Designing a nanobody against a DUF3239 protein

The target is a DUF3239 domain-containing protein from Corynebacterium, possibly just one domain of it.

Target sequence: MGKTQQLYDSHPLAPAVITENTGTTVTLTALVNTNVDPALPPRWGVTSLVVKPIPNTGDKIGTRVPVTAVGAQRSTHDKNHWQTITPMPIAWATPDEDVIATARKSVPQEQWHVLDKARKKDAVIQDSKNSLVLI

Starting nanobody: QVQLVETGGGLVQPGGSLKLSCAASGSISSMVIVGWYRQAPGKQRELVATMTRRGNTNSEDSVKGRFTISRDNAKNTVYLQMNSLKPEDTAVYYCNADRNYYGLEEYWGQGTQVTVSS

The predicted pose of the binder on its target:
């Protein structure tokens, strides 16, 4: 949809949700595809990032935040899968609310549902702060 | 509480046209983004087109150039003009609207069937 142009190859658009709010930080919990090869059926994982409130974005638990899933390739012991993925909100790259809203709608609806199901388990949220949690 | 009701679906031959309407029970002008989705039998619901409150539109590649989203804020109605229809456009078409940028106040219509068949 023209939203991930600056992060094309390893940085697909992905759903994230605010799952915690401390007043000074929020926890962003994202559904990410851990397969390096996007032609394969997705291999879903969850990762969480604790950040300061995101500009032009609400801070309520349940807020849907479109992100790009930035994969990091590390040592070669598992070349088929990302070892870490950073969910970077679209709002970090642009203040344009139309771009952000369009990106949110462009995430496939099934992915929001998969994330909503996974995040019902508090253990998934907490464990995903330290590593990718396969679901 | 906003209700969305789609009309204008039907049976059409390949190459034909249809215009879908989505009537809202409340203000469309207050919605930050409105859109159309479709779901073919056995497939996942997929985005077709969106329009933001400022009027910026976006369409899926498979319908770009053939489908046009528009709206009439005075009539609280969203439209989807569908031209050059193909059998693969056969689906139930759903109207969708978000009141805020959070995704927490989203409304869906019940859908209208579009069938493109010889």

The site centers on a helical stretch of the target that runs from acidic E97 and D98, past I100, A101 and T102, to basic R104 and K105. A loop around T57 and a strand around R64 lie alongside. Numbering is sequential along each chain, with no antibody scheme, and every swap is in the binder. All structures and binding effects here are computational predictions, not laboratory measurements.

If the D98→W + G103→Q variant were made, would it lose grip on the target?

Result: Yes, its predicted grip loosens greatly, and no reliable pose emerges. Before the swaps, the binder's CDR3 residue D98 forms salt bridges with target R104 and K105, while G103 only grazes the target. Tryptophan removes that charge pairing and both swaps add bulk, so either may be responsible.

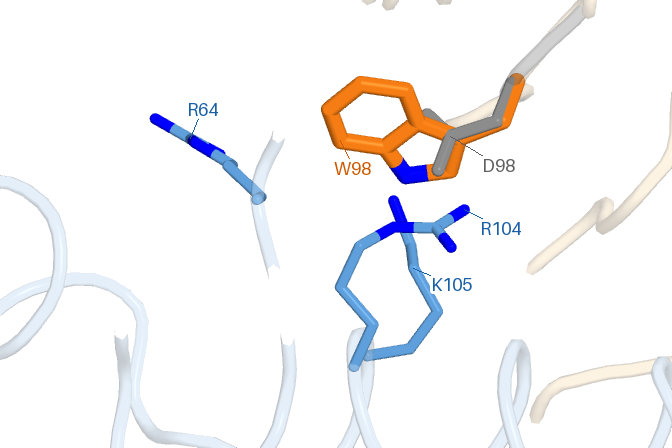
D98→W laid onto the earlier pose near target R64, R104 and K105, with the old side chain gray, the new one orange and target residues blue. Here and below, any dashes link polar atoms that lie close in one sampled model; the text follows the consensus of the predictions, so the two can differ.

Does the I33→L + R54→G + N100→S + E106→D variant still hold onto the target as well as before?

Result: No, it is predicted to hold far less well, with no dependable pose. Originally, binder I33 in CDR1 rests against target A101 and K105, and binder N100 makes a backbone hydrogen bond to target R104. Binder R54 pairs with target D96 and D98, and binder E106 with target R64 and K105. With all four altered, the cause cannot be isolated.

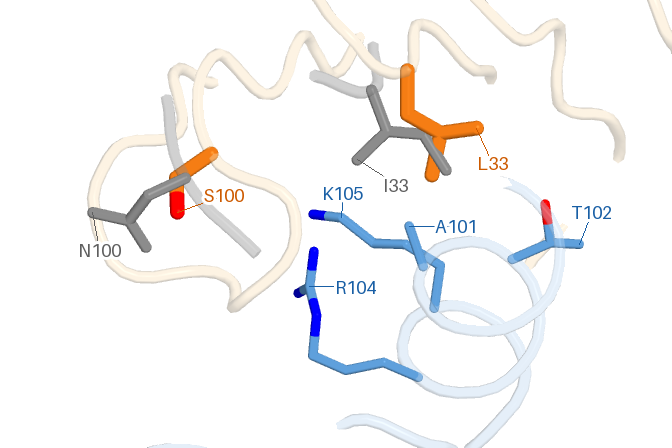
I33→L and N100→S near target A101, T102, R104 and K105.

Would replacing the best design so far with D98→L + Y101→L improve our hit?

Result: No, the prediction is a large setback, and the binder cannot be placed reliably. Leucine can replace neither binder D98's salt bridges nor binder Y101's hydrogen bond to target E97. An uncharged, greasy side chain at 98 probably suits the target's basic patch poorly.

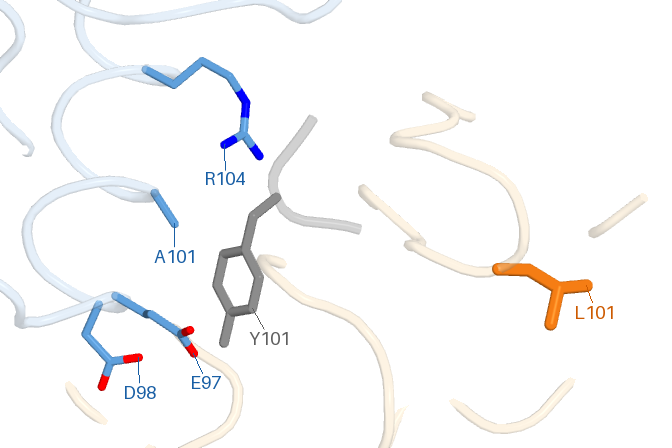
Y101→L laid onto the earlier pose near target E97, D98, A101 and R104.

Does V32→T + Y101→F + L104→I + E106→R make this a better binder?

Result: No, a far worse one by prediction, with no trustworthy pose. The first three swaps are modest, though they remove binder Y101's hydroxyl and reshape L104, which lies against target K60, G62 and T63. The likelier culprit is arginine at 106, a positive charge where glutamate paired with target R64 and K105.

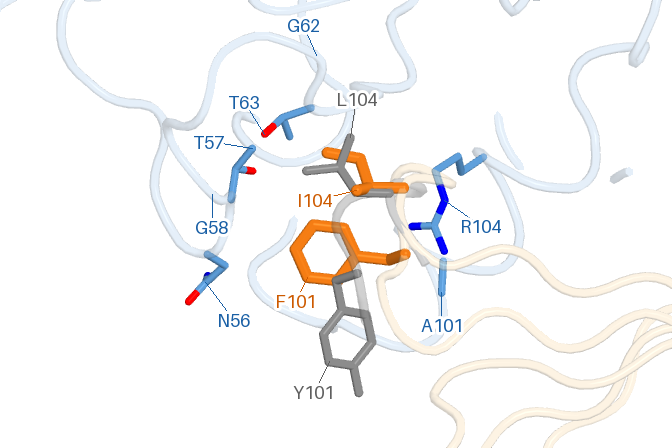
Y101→F and L104→I laid onto the earlier pose near target T57, T63, A101 and R104.

If the I33→T + D98→S variant were made, would its grip weaken?

Result: Yes, the predicted grip weakens sharply and the pose is uncertain. Both original residues contact target K105, one through nonpolar surface and one through charge. Threonine offers less of that surface and serine no charge, plausibly undermining the same anchor twice.

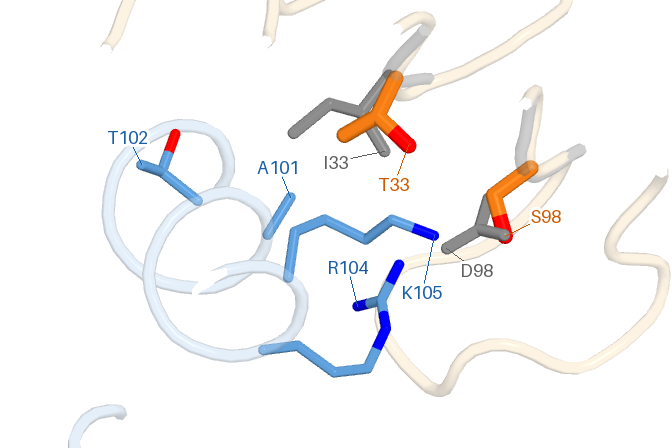
I33→T and D98→S laid onto the earlier pose near target A101, T102, R104 and K105.

Does the N58→D + G103→T variant hold on as well as before?

Result: No, its modelled hold is much poorer. In CDR2, binder N58 rests on target T102, whereas aspartate only brushes it and the target's N-terminus. Threonine at 103 skims target K60, and binder Y37 and D98 lose close packing with target K105. These shifts do not fully explain so large a drop.

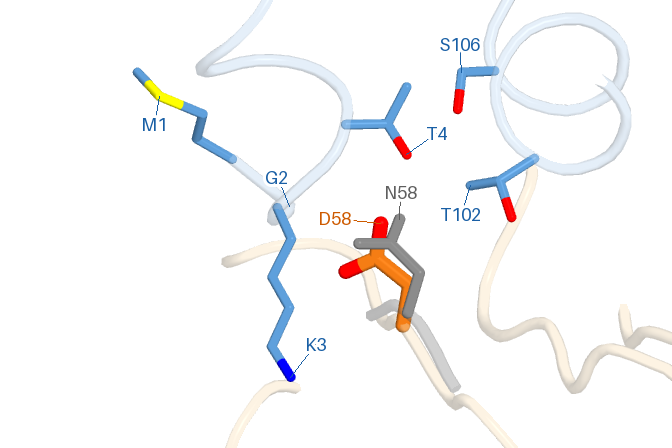
N58→D near target K3, T4, T102 and S106.

Would moving to N56→F + S59→Y improve our hit?

Result: Yes, a predicted improvement, and both swaps carry forward. Binder position 56 in CDR2 trades a hydrogen bond to target D98 for a ring lying against target D98 and T102. Position 59 makes no lasting contact before or after. The ring's added surface may explain the gain, though an indirect effect of tyrosine is possible.

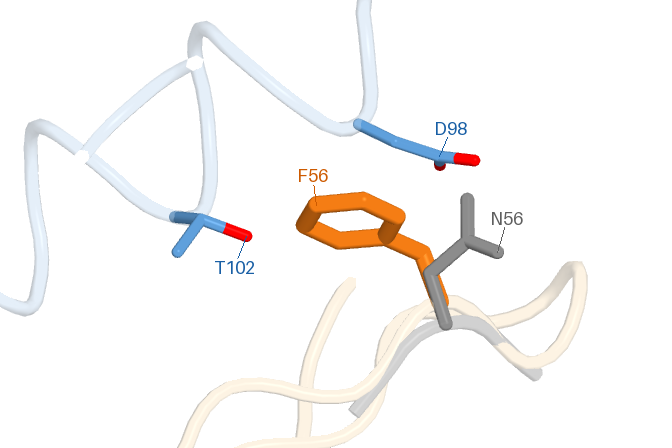
N56→F near target D98 and T102.

Does T52→S + N58→E make this a better binder?

Result: No, a worse one in the model. Serine keeps binder T52's hydrogen bond to target D98, and glutamate reaches new hydrogen bonds with target K3 and T4. However, binder F56 loses its packing with target T102, and binder D98 with target K105. Reaching the N-terminus may come at the expense of fit along the helix.

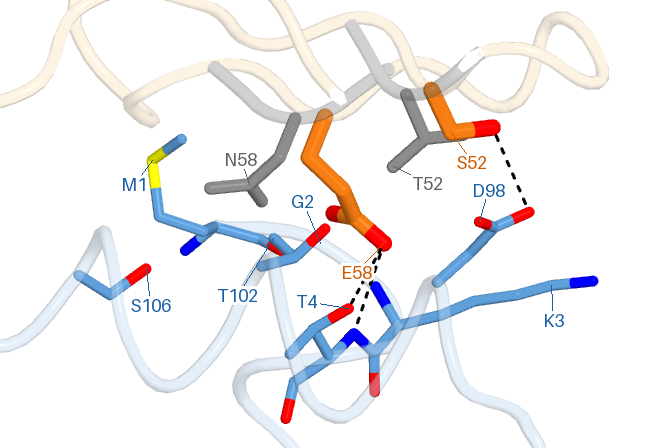
N58→E and T52→S near target K3, T4, D98 and T102.

If the R54→L + Y101→Q variant were made, would it lose grip?

Result: No, its predicted grip tightens, and it becomes the best design so far. Leucine gives up the salt bridges to target D96 and D98 but makes a backbone hydrogen bond to the latter. Glutamine drops the hydrogen bond to target E97 and adds contact with target I100. The pose shifts, bringing binder V32 and R53 onto target E97, the latter in a salt bridge. A slimmer residue at 101 may permit this seating.

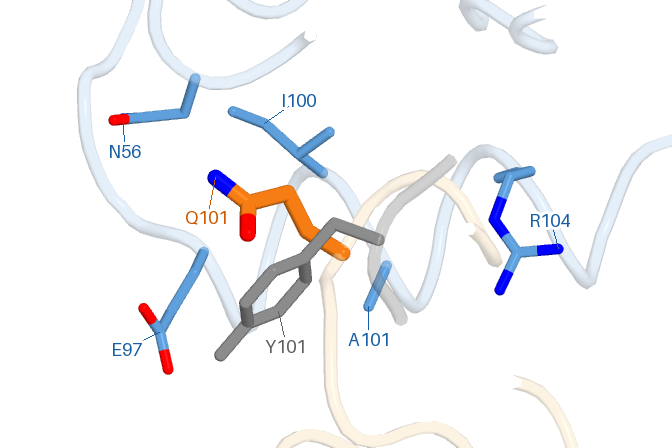
Y101→Q near target E97, I100, A101 and R104.

Does the N58→R + D98→N variant still hold on as well?

Result: No, it is expected to hold far less well, and no credible pose is found. Asparagine keeps binder D98's shape but lacks the charge that pairs with target R104 and K105. That suggests charge matters, although a long arginine at 58, where contact with target T102 and S106 was light, could also interfere.

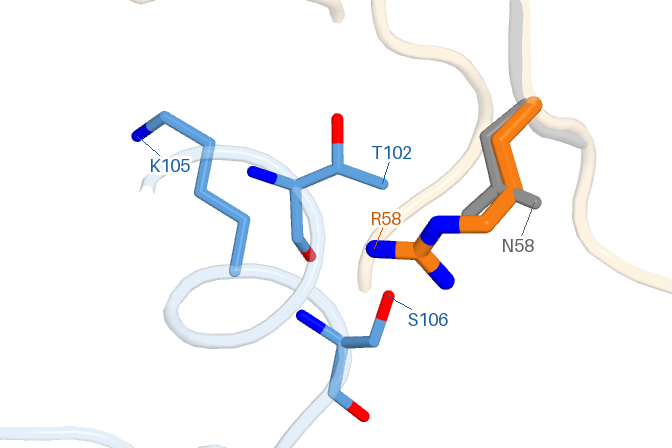
N58→R laid onto the earlier pose near target T102, K105 and S106.

Would adopting I33→N + N58→R + Y102→R + L104→E improve our hit?

Result: No, a major predicted setback, with the placement unresolved. Before the swaps, binder I33 lies on the target's helix, Y102 spreads across target N56, T57, T63, P66 and I100, and L104 meets target T57 and T63. Polar or charged replacements probably suit these largely uncharged surfaces badly.

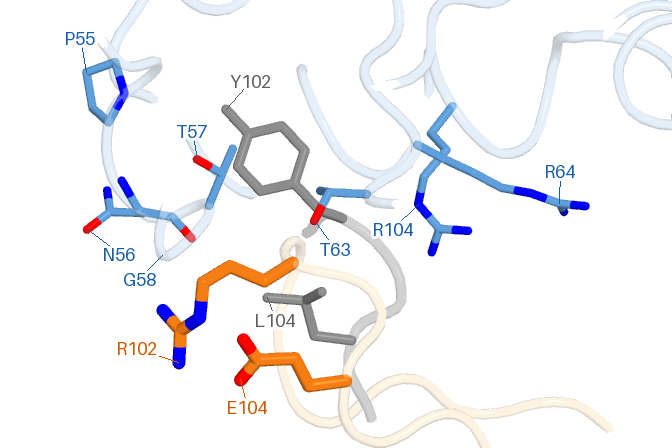
Y102→R and L104→E laid onto the earlier pose near target N56, T57, T63 and R64.

Does F56→N + Q101→P make this a better binder?

Result: No, it is predicted to be about the same, and is not kept. Binder F56 by now only grazes target D98, and asparagine makes no lasting contact. Proline preserves glutamine's contacts with target E97, I100 and A101 and the backbone hydrogen bond to target R104. Position 101 thus appears not to need a polar side chain.

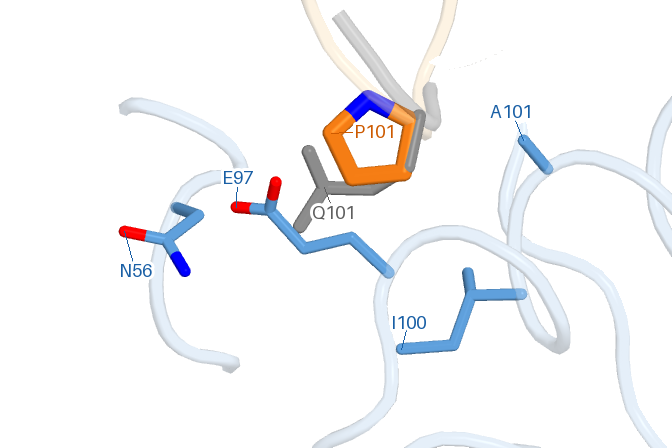
Q101→P near target N56, E97, I100 and A101.

If the V32→F + L54→Y variant were made, would its grip loosen?

Result: Yes, its computed grip loosens. Phenylalanine adds contact with target A101, but binder Q101 loses its own with target I100 and A101. Position 54 loses its backbone hydrogen bond to target D98, and binder R53 its salt bridge to target E97. The two rings may crowd their neighbors off the helix.

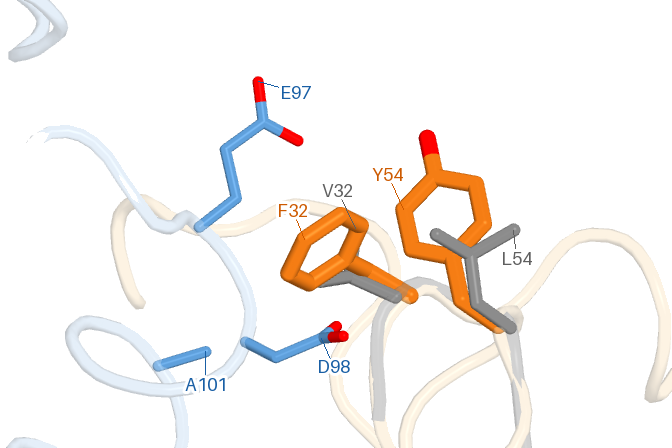
V32→F and L54→Y near target E97, D98 and A101, with the old binder laid onto the new pose.

Does the V32→I + L54→R + N100→D + Q101→P variant hold on as well as before?

Result: Yes, and the prediction is even better, so all four swaps carry forward. Isoleucine adds contact with target A101 while proline keeps position 101's contacts. Arginine restores the salt bridges to target D96 and D98 and retains the backbone hydrogen bond. Aspartate at 100 only skims target R104, though its charge may help. The gain belongs to the combination.

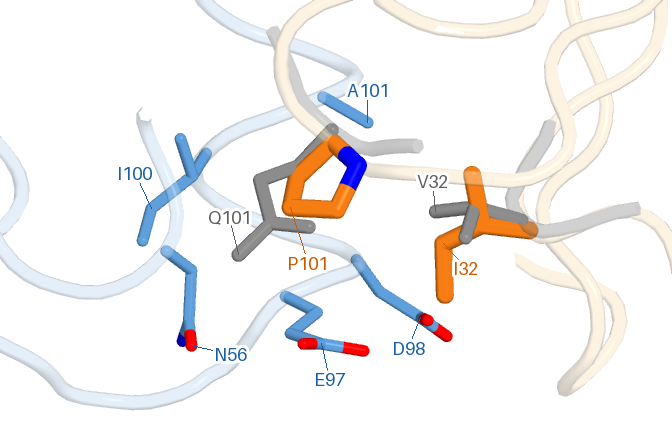
Q101→P and V32→I near target E97, D98, I100 and A101.

Would switching to R53→H + R54→K + Y102→T + G103→S improve our hit?

Result: No, it is a large predicted setback, with a shifted pose. Histidine gains a hydrogen bond to target E97, but lysine makes neither of binder R54's salt bridges, and serine makes no lasting contact. Threonine reaches only target G58, where binder Y102 covered target N56, T57, V65, P66 and I100. Losing that broad contact is probably costly.

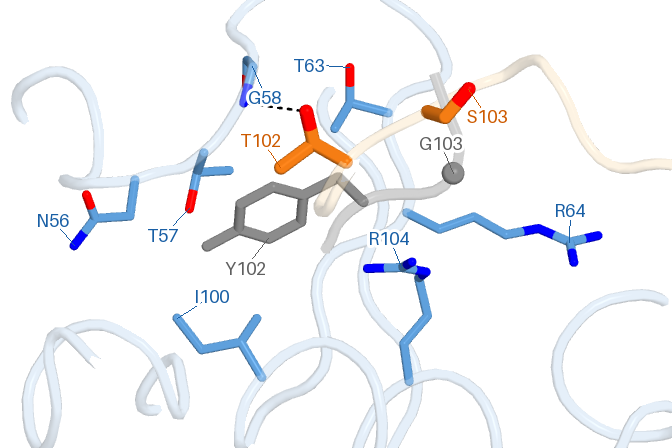
Y102→T and G103→S near target N56, T57, G58, I100 and R104.

Does I32→L + I33→L + R54→L + Y102→R make this a better binder?

Result: No, a much worse one by prediction, without a reliable pose. Leucine at 54 was tolerated earlier, so suspicion falls more on replacing binder Y102's ring with a flexible, charged side chain, or on reshaping the two isoleucines against target A101.

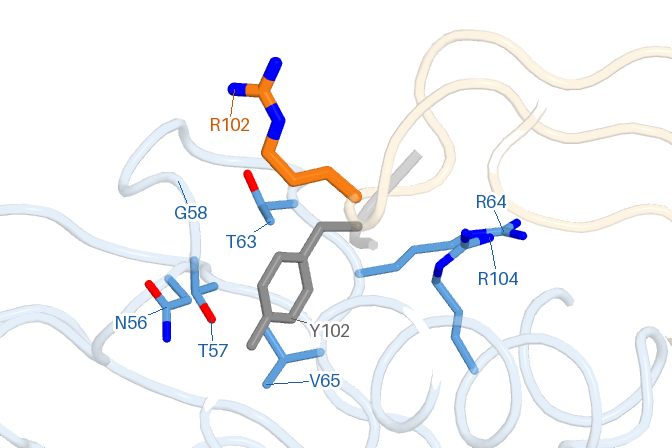
Y102→R near target N56, T57, V65 and R104.

The best design overall carries V32→I + N56→F + S59→Y + N100→D + Y101→P relative to the start. It is predicted to bind far better, with a confidently modelled interface.

Final nanobody: QVQLVETGGGLVQPGGSLKLSCAASGSISSMIIVGWYRQAPGKQRELVATMTRRGFTNYEDSVKGRFTISRDNAKNTVYLQMNSLKPEDTAVYYCNADRDPYGLEEYWGQGTQVTVSS

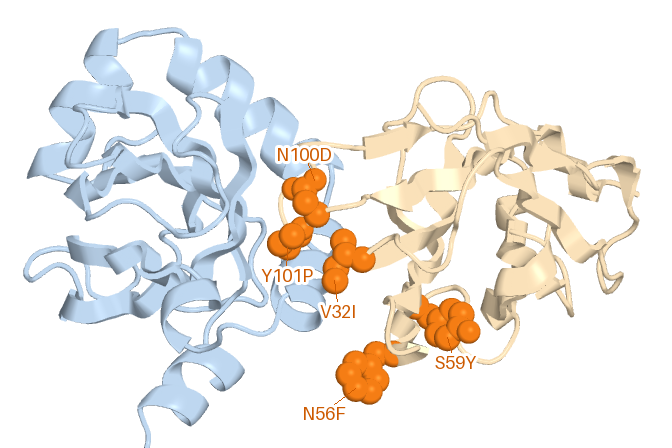
The whole final complex, with the target pale blue, the binder pale orange and side chains that differ from the start as orange spheres.

The predictions favor a binder that matches both charged patches of the target's helix. Acidic side chains at binder 98 and 106 meet the basic patch around target K105. Binder R54 and T52 engage the acidic patch around target D98, although leucine is tolerated at 54.

Between these patches, the models favor isoleucines at binder 32 and 33 and proline or glutamine at 101, all against target A101. Binder Y102 supplies a broad ring spanning the target's loop, strand and helix.

Because swaps always came in groups, the cautions are inferences. The predictions argue against neutralizing binder D98, reversing E106's charge, replacing I33 or Y102, putting a charge at 58, enlarging G103, or placing rings at both 32 and 54.